# Mutating a minibinder against the nucleoside-triphosphatase THEP1

The target is THEP1, a nucleoside-triphosphatase from Robertmurraya, and the binder is a 69-residue miniprotein.

Target sequence: MPNILLTGNKQVGKSTIINKIIEDYPGGVCGFKTVMKQTPRRQFFISEFQKSAAIIANSVERTRSYPLPPISSTFDNEGATILKRCFIQSPELIIMDELGLFENRAFYFQKLVHKGLNSDIPILGVLKDKPSRFLNSIRDREDVEIIRVSEENRNQLVKIVMSKLLND

Starting binder: SVEVEIERDGDIIYFRIKDDDGVYFAAIDTNEQRVTVLPINEDGEKVELDDDQEDDTLEYAIMFYEELQ

The target's site is mostly loops. It mixes basic residues (Lys10, Arg41, Arg42, Lys128, Lys130) with hydrophobic ones (Phe44, Leu101, Phe102) and the acidic Glu98. All structures and binding effects here are computed, and only experiments could confirm them.

## Round 1: R34I, D51Q, L58W

The predicted effect is neutral, so the starting design remains the current lead. Binder residue 34 loses its hydrogen bonds to target Ser65, and residue 51 its salt bridge to target Arg42. In a shifted pose, Trp58 packs against the target's Met36, Arg42 and Phe102, perhaps offsetting those losses.

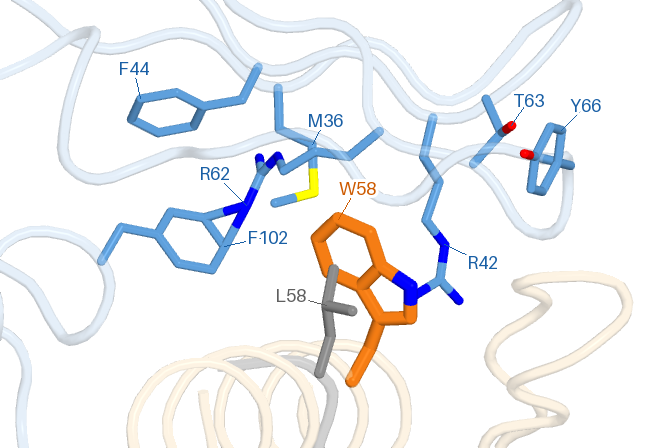
L58W near target Met36, Arg42 and Phe102, with the old side chain gray, the new one orange and target residues blue. Here and below, any dashes link polar atoms that lie close in one sampled model; a bond that most other predictions lack is treated as absent in the text.

## Round 2: D21P, E59K

This pair is predicted to destabilize the complex. No reliable pose emerges, but both mutations remove salt bridges: binder Asp21 paired with target Lys130, and Glu59 with target Lys128. A lysine at 59 could also repel Lys128.

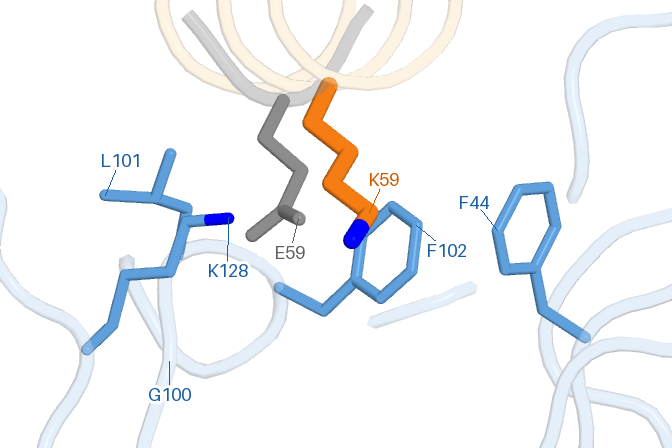
E59K beside target Leu101, Phe102 and Lys128.

## Round 3: E7K, E59Q

The predicted effect is strongly positive, and this becomes the current lead. Binder residue 7 has no lasting target contact in either form. On the binder's helix, Gln59 keeps the hydrogen bond to the target's Leu101 backbone and the packing against Leu101, Phe102 and Lys128, while binder Asp55 takes over the Lys128 salt bridge. A neutral amide may suit this partly hydrophobic spot near target Glu98, though the two mutations are not separated.

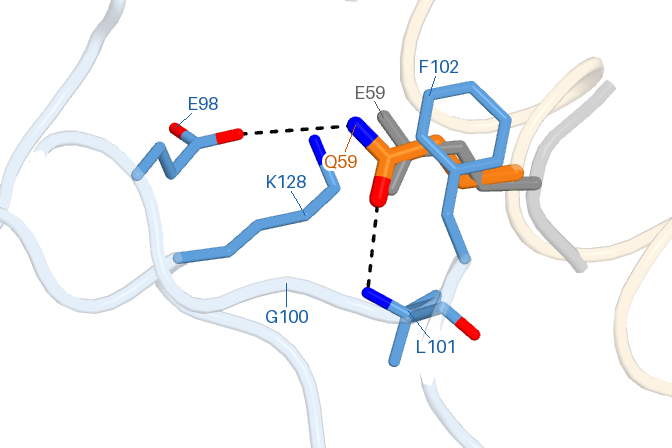
E59Q among target Glu98, Leu101, Phe102 and Lys128.

## Round 4: Q59E, E67D

These mutations are predicted to destabilize the complex substantially. Binder Glu59 takes the salt bridge with target Lys128 back from Asp55, and Asp67 adds one with target Arg133. The added pairings do not explain the loss; returning a charge to the hydrophobic surroundings of position 59 might.

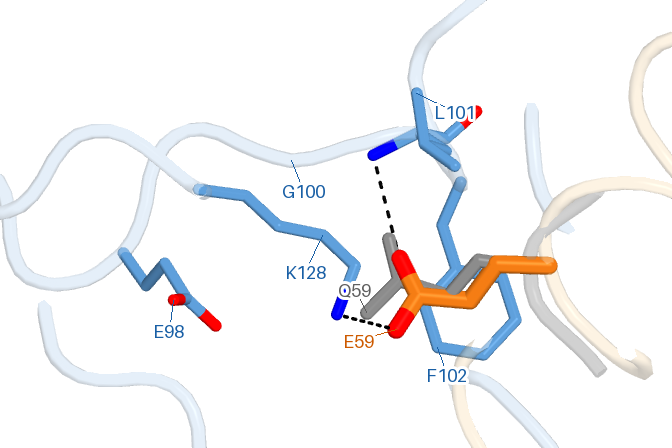
Q59E with target Glu98, Leu101 and Lys128.

## Round 5: Q59F, E67D

The predicted effect is strongly negative, with no dependable pose. Phenylalanine is bulky and cannot replace binder Gln59's hydrogen bond to the target's Leu101 backbone. However, E67D is shared with the previous round and could contribute to both losses.

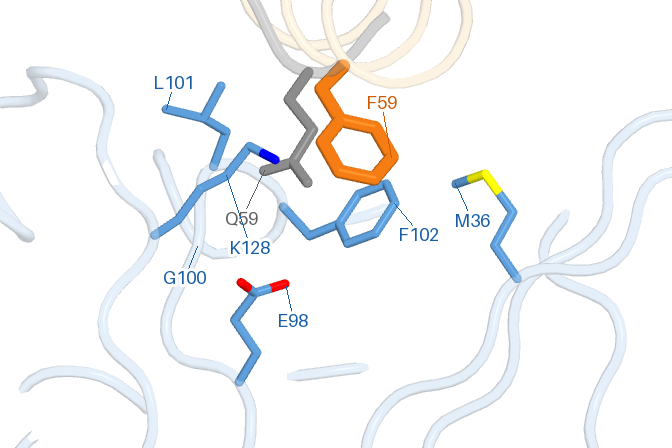
Q59F near target Leu101, Phe102 and Lys128.

## Round 6: E54Y, I62R

Together, these are predicted to destabilize the complex. Binder Tyr54 trades the salt bridge with target Arg42 for hydrogen bonds to the backbone of target Arg62 and Thr63. The binder's new Arg62 bonds to the target's Pro69 backbone but brings charge against Ile71 and Phe102, which probably suit isoleucine better.

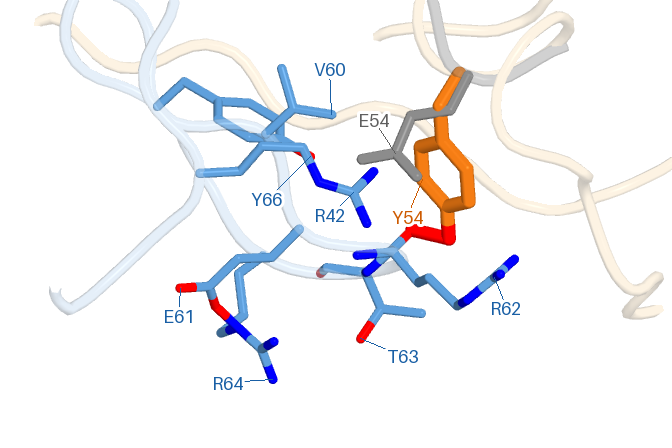
E54Y near target Arg42, Arg62, Thr63 and Tyr66.

## Round 7: D52E, E67K

Here the predicted effect is negative and large. Binder Glu52 rests against target Lys10 just as aspartate does. Lys67 loses the hydrogen bond to target Asn104 and only grazes it and Arg105, whose positive charge may be an unwelcome neighbor.

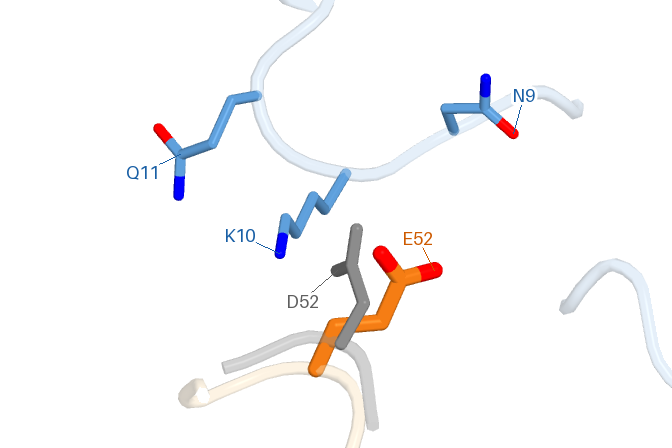
D52E beside target Asn9, Lys10 and Gln11.

## Round 8: D55S, Q59L

The combination is predicted to destabilize the complex. Binder Ser55 touches target Phe44 and Phe102 but gives up salt bridges to Lys10 and Lys128. Leu59 still packs against target Leu101 and Phe102 without the hydrogen bond to the backbone. Packing alone apparently fails to replace these polar interactions.

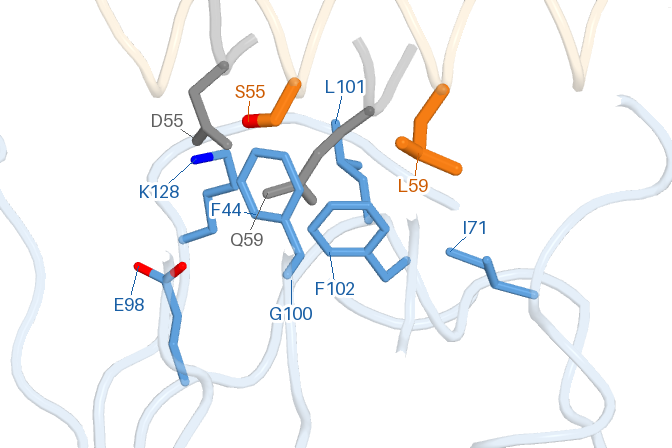
Q59L and D55S near target Phe44, Leu101, Phe102 and Lys128.

## Round 9: V35E, D51E

This pair is predicted to stabilize the complex and is carried forward as the current lead. The pose shifts: binder residue 35, on the fourth strand, leaves its backbone pairing with target Tyr66 and engages target Arg42 through a backbone hydrogen bond and a salt bridge. Binder Glu32 gains a backbone bond to target Arg41. Glu51 makes no persistent contact, so the gain plausibly comes from the strand's new, charge-matched position.

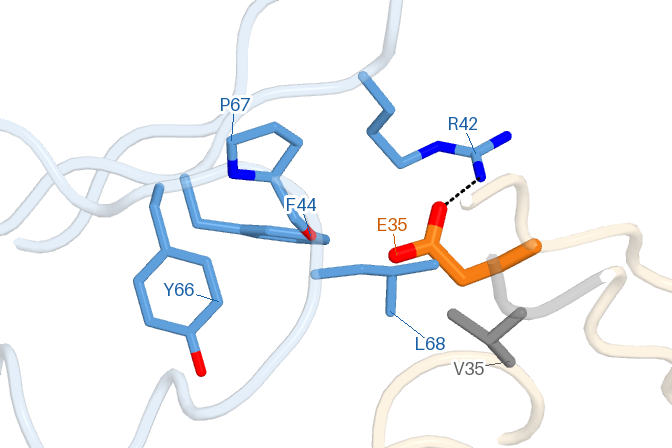
V35E with target Arg42, Tyr66 and Leu68.

## Round 10: E35M, E66K

A large destabilization is predicted. Binder Met35 cannot form the salt bridge to target Arg42, and the strand returns to target Tyr66, consistent with the acid holding the newer pose. Binder Lys66 also loses glutamate's hydrogen bonds to target Ser72 and the Ile71 backbone.

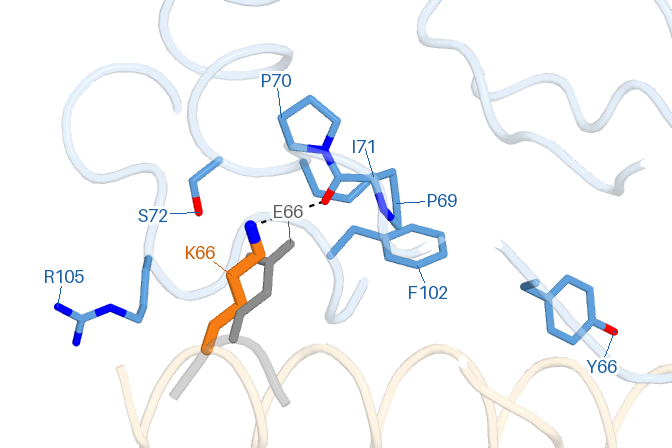
E66K near target Pro70, Ile71, Ser72 and Arg105.

## Round 11: R34K, D52F

The predicted effect is strongly negative. Binder Lys34 only brushes target Arg41, while Phe52 packs against target Lys10 and Gln11 without aspartate's hydrogen bond to the Lys10 backbone. Binder Glu35 also loses both bonds to target Arg42, which may matter more than either local change.

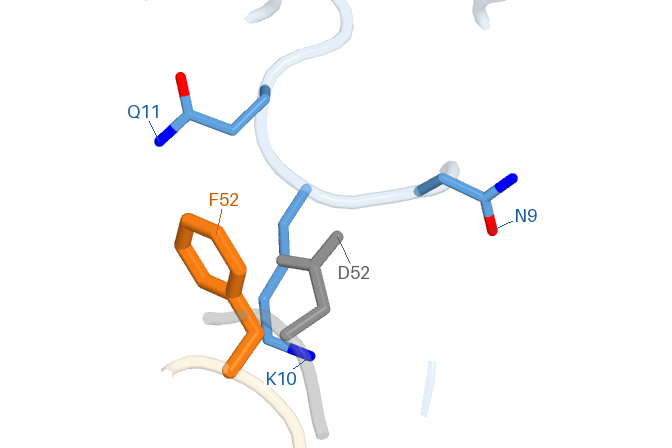
D52F against target Asn9, Lys10 and Gln11.

## Round 12: D19E, E32R

These changes are predicted to destabilize the complex. Binder Glu19 keeps the salt bridge to target Lys130, but the pose moves and binder Asp21 and Tyr24 lose that lysine. Residue 32 no longer bonds to target Arg41, possibly because two arginines repel.

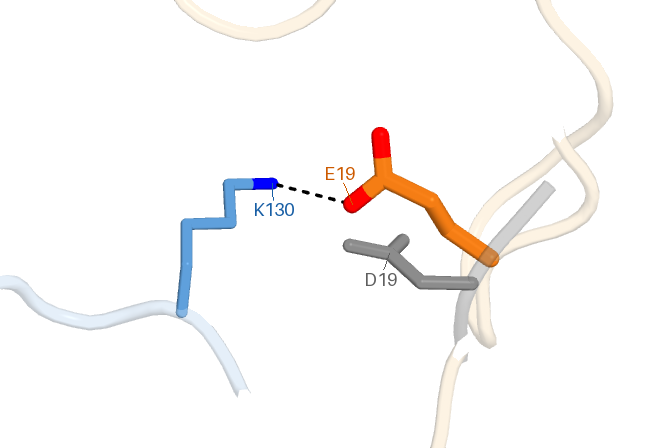
D19E beside target Lys130.

## Round 13: L58I, Q59E

The predicted effect is negative. Binder Ile58 keeps leucine's contact with target Arg42 but misses Phe44. Glu59 forms a salt bridge with target Lys128, yet loses the hydrogen bond to the Leu101 backbone and sits near the like charge of target Glu98. This again suggests that an acid suits position 59 less well than an amide.

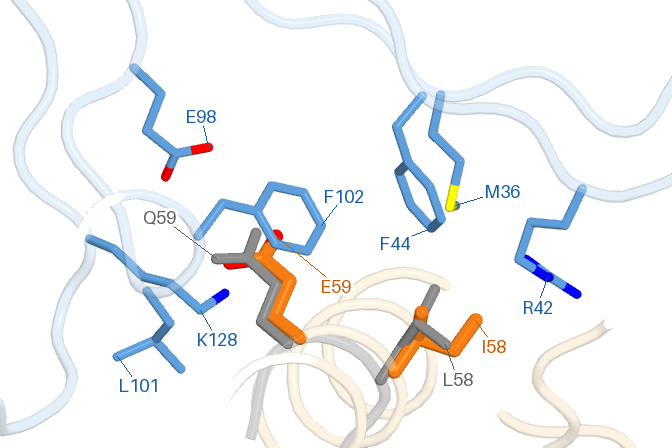
Q59E and L58I near target Arg42, Phe44, Glu98 and Lys128.

## Round 14: Y24L, D55G

This variant is predicted to destabilize the complex sharply and yields no trustworthy pose. The mutations remove binder Tyr24's hydrogen bond to target Lys130 and Asp55's salt bridge to target Lys128. Glycine may also weaken the binder's helix.

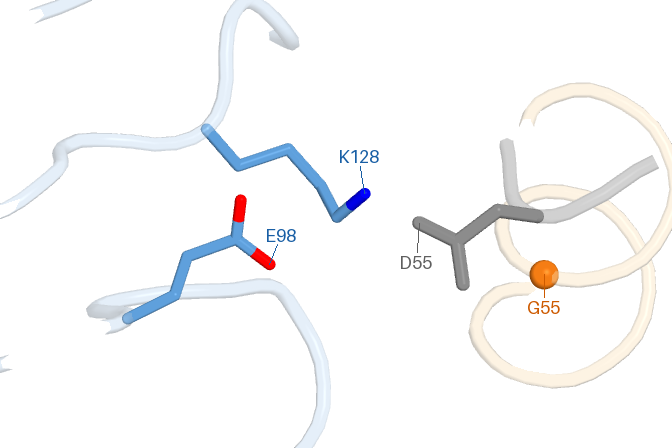
D55G with target Glu98 and Lys128.

## Round 15: D21E, E66R

The predicted effect is strongly negative, and the binder cannot be placed with confidence. D21E preserves the charge facing target Lys130, though with a longer reach. E66R removes a carboxylate that accepts hydrogen bonds from target Ile71 and Ser72, a job that arginine, like lysine, is poorly equipped for.

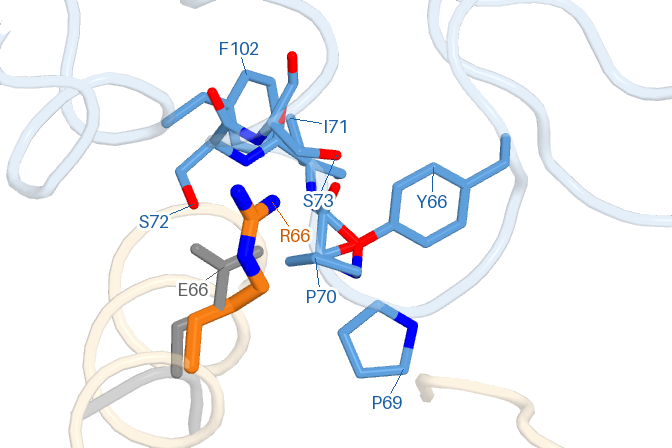
E66R near target Pro70, Ile71 and Ser72, with the variant laid onto the earlier design's pose.

## Round 16: E35D, D55E, Y65M

All three together are predicted to destabilize the complex considerably. Binder Asp35 loses target Arg42 and scarcely reaches Arg41, suggesting that length matters as well as charge. Glu55 pairs with target Lys10 instead of Lys128, and Met65 gains contact with target Tyr66, apparently too little to compensate.

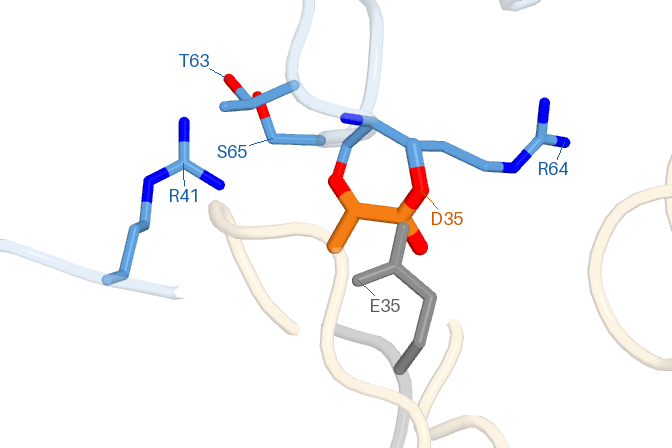
E35D near target Arg41, Arg64 and Ser65, with the old binder laid onto the new pose.

## Round 17: V37I, D43N, D52K

The predicted effect is positive, making this the current lead. Binder residues 37 and 43 have no stable target contacts before or after. Lys52 stays against target Asn9, loses the bond to the Lys10 backbone and approaches the like charge of Lys130, which hardly explains a gain. Improvements elsewhere might: binder Glu35 now packs against target Arg42, and Gln59 hydrogen-bonds to target Glu98.

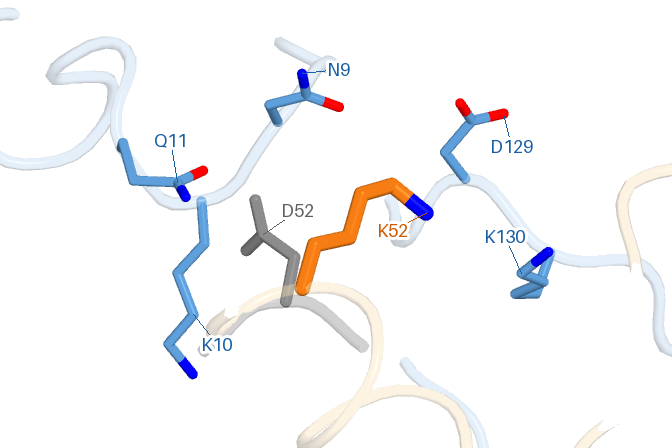
D52K near target Asn9, Lys10 and Lys130.

## Round 18: I28V, D56N

This pair is predicted to destabilize the complex markedly. Binder residue 28 stays off the interface. Asn56 replaces salt bridges to target Lys128 and Lys130 with a hydrogen bond to Lys128, and binder Glu35 loses some contact with target Arg42. Neutralizing an acid that serves two lysines is a likely cost.

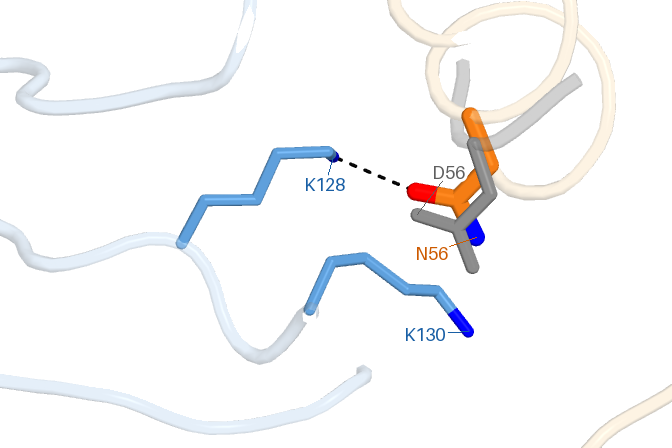
D56N beside target Lys128 and Lys130.

## The resulting design

The best design comes from round 17 and carries E7K, V35E, V37I, D43N, D51E, D52K and E59Q. Its predicted effect relative to the start is strongly positive, and its interface is modelled with confidence.

Final binder: SVEVEIKRDGDIIYFRIKDDDGVYFAAIDTNEQRETILPINENGEKVELDEKQEDDTLQYAIMFYEELQ

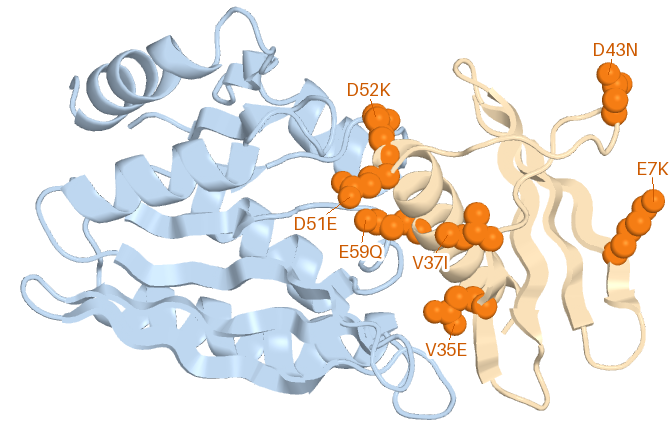
The final complex, with the target pale blue, the binder pale orange and side chains that differ from the start as orange spheres.

## What this target wants from a binder

The predictions favor acids facing the target's basic residues. Binder Asp19, Asp21 and Asp56 surround target Lys130, helped by a hydrogen bond from Tyr24, while Asp55 and Asp56 hold target Lys128. On the binder's edge strand, position 35 appears to need glutamate's charge and reach for target Arg42.

The helix covers target Phe44, Leu101 and Phe102 with Leu58, Tyr60, Ile62 and Met63. Among these, position 59 does best with glutamine, which packs while hydrogen-bonding to target Glu98 and the Leu101 backbone. Binder Glu66 secures the far end at target Ile71 and Ser72.

Since every round combines mutations, individual preferences remain inferences. With that caveat, the predictions argue against charged or purely hydrophobic residues at binder position 59, basic residues at 66, removing the acids at 55 and 56, and shortening or neutralizing Glu35.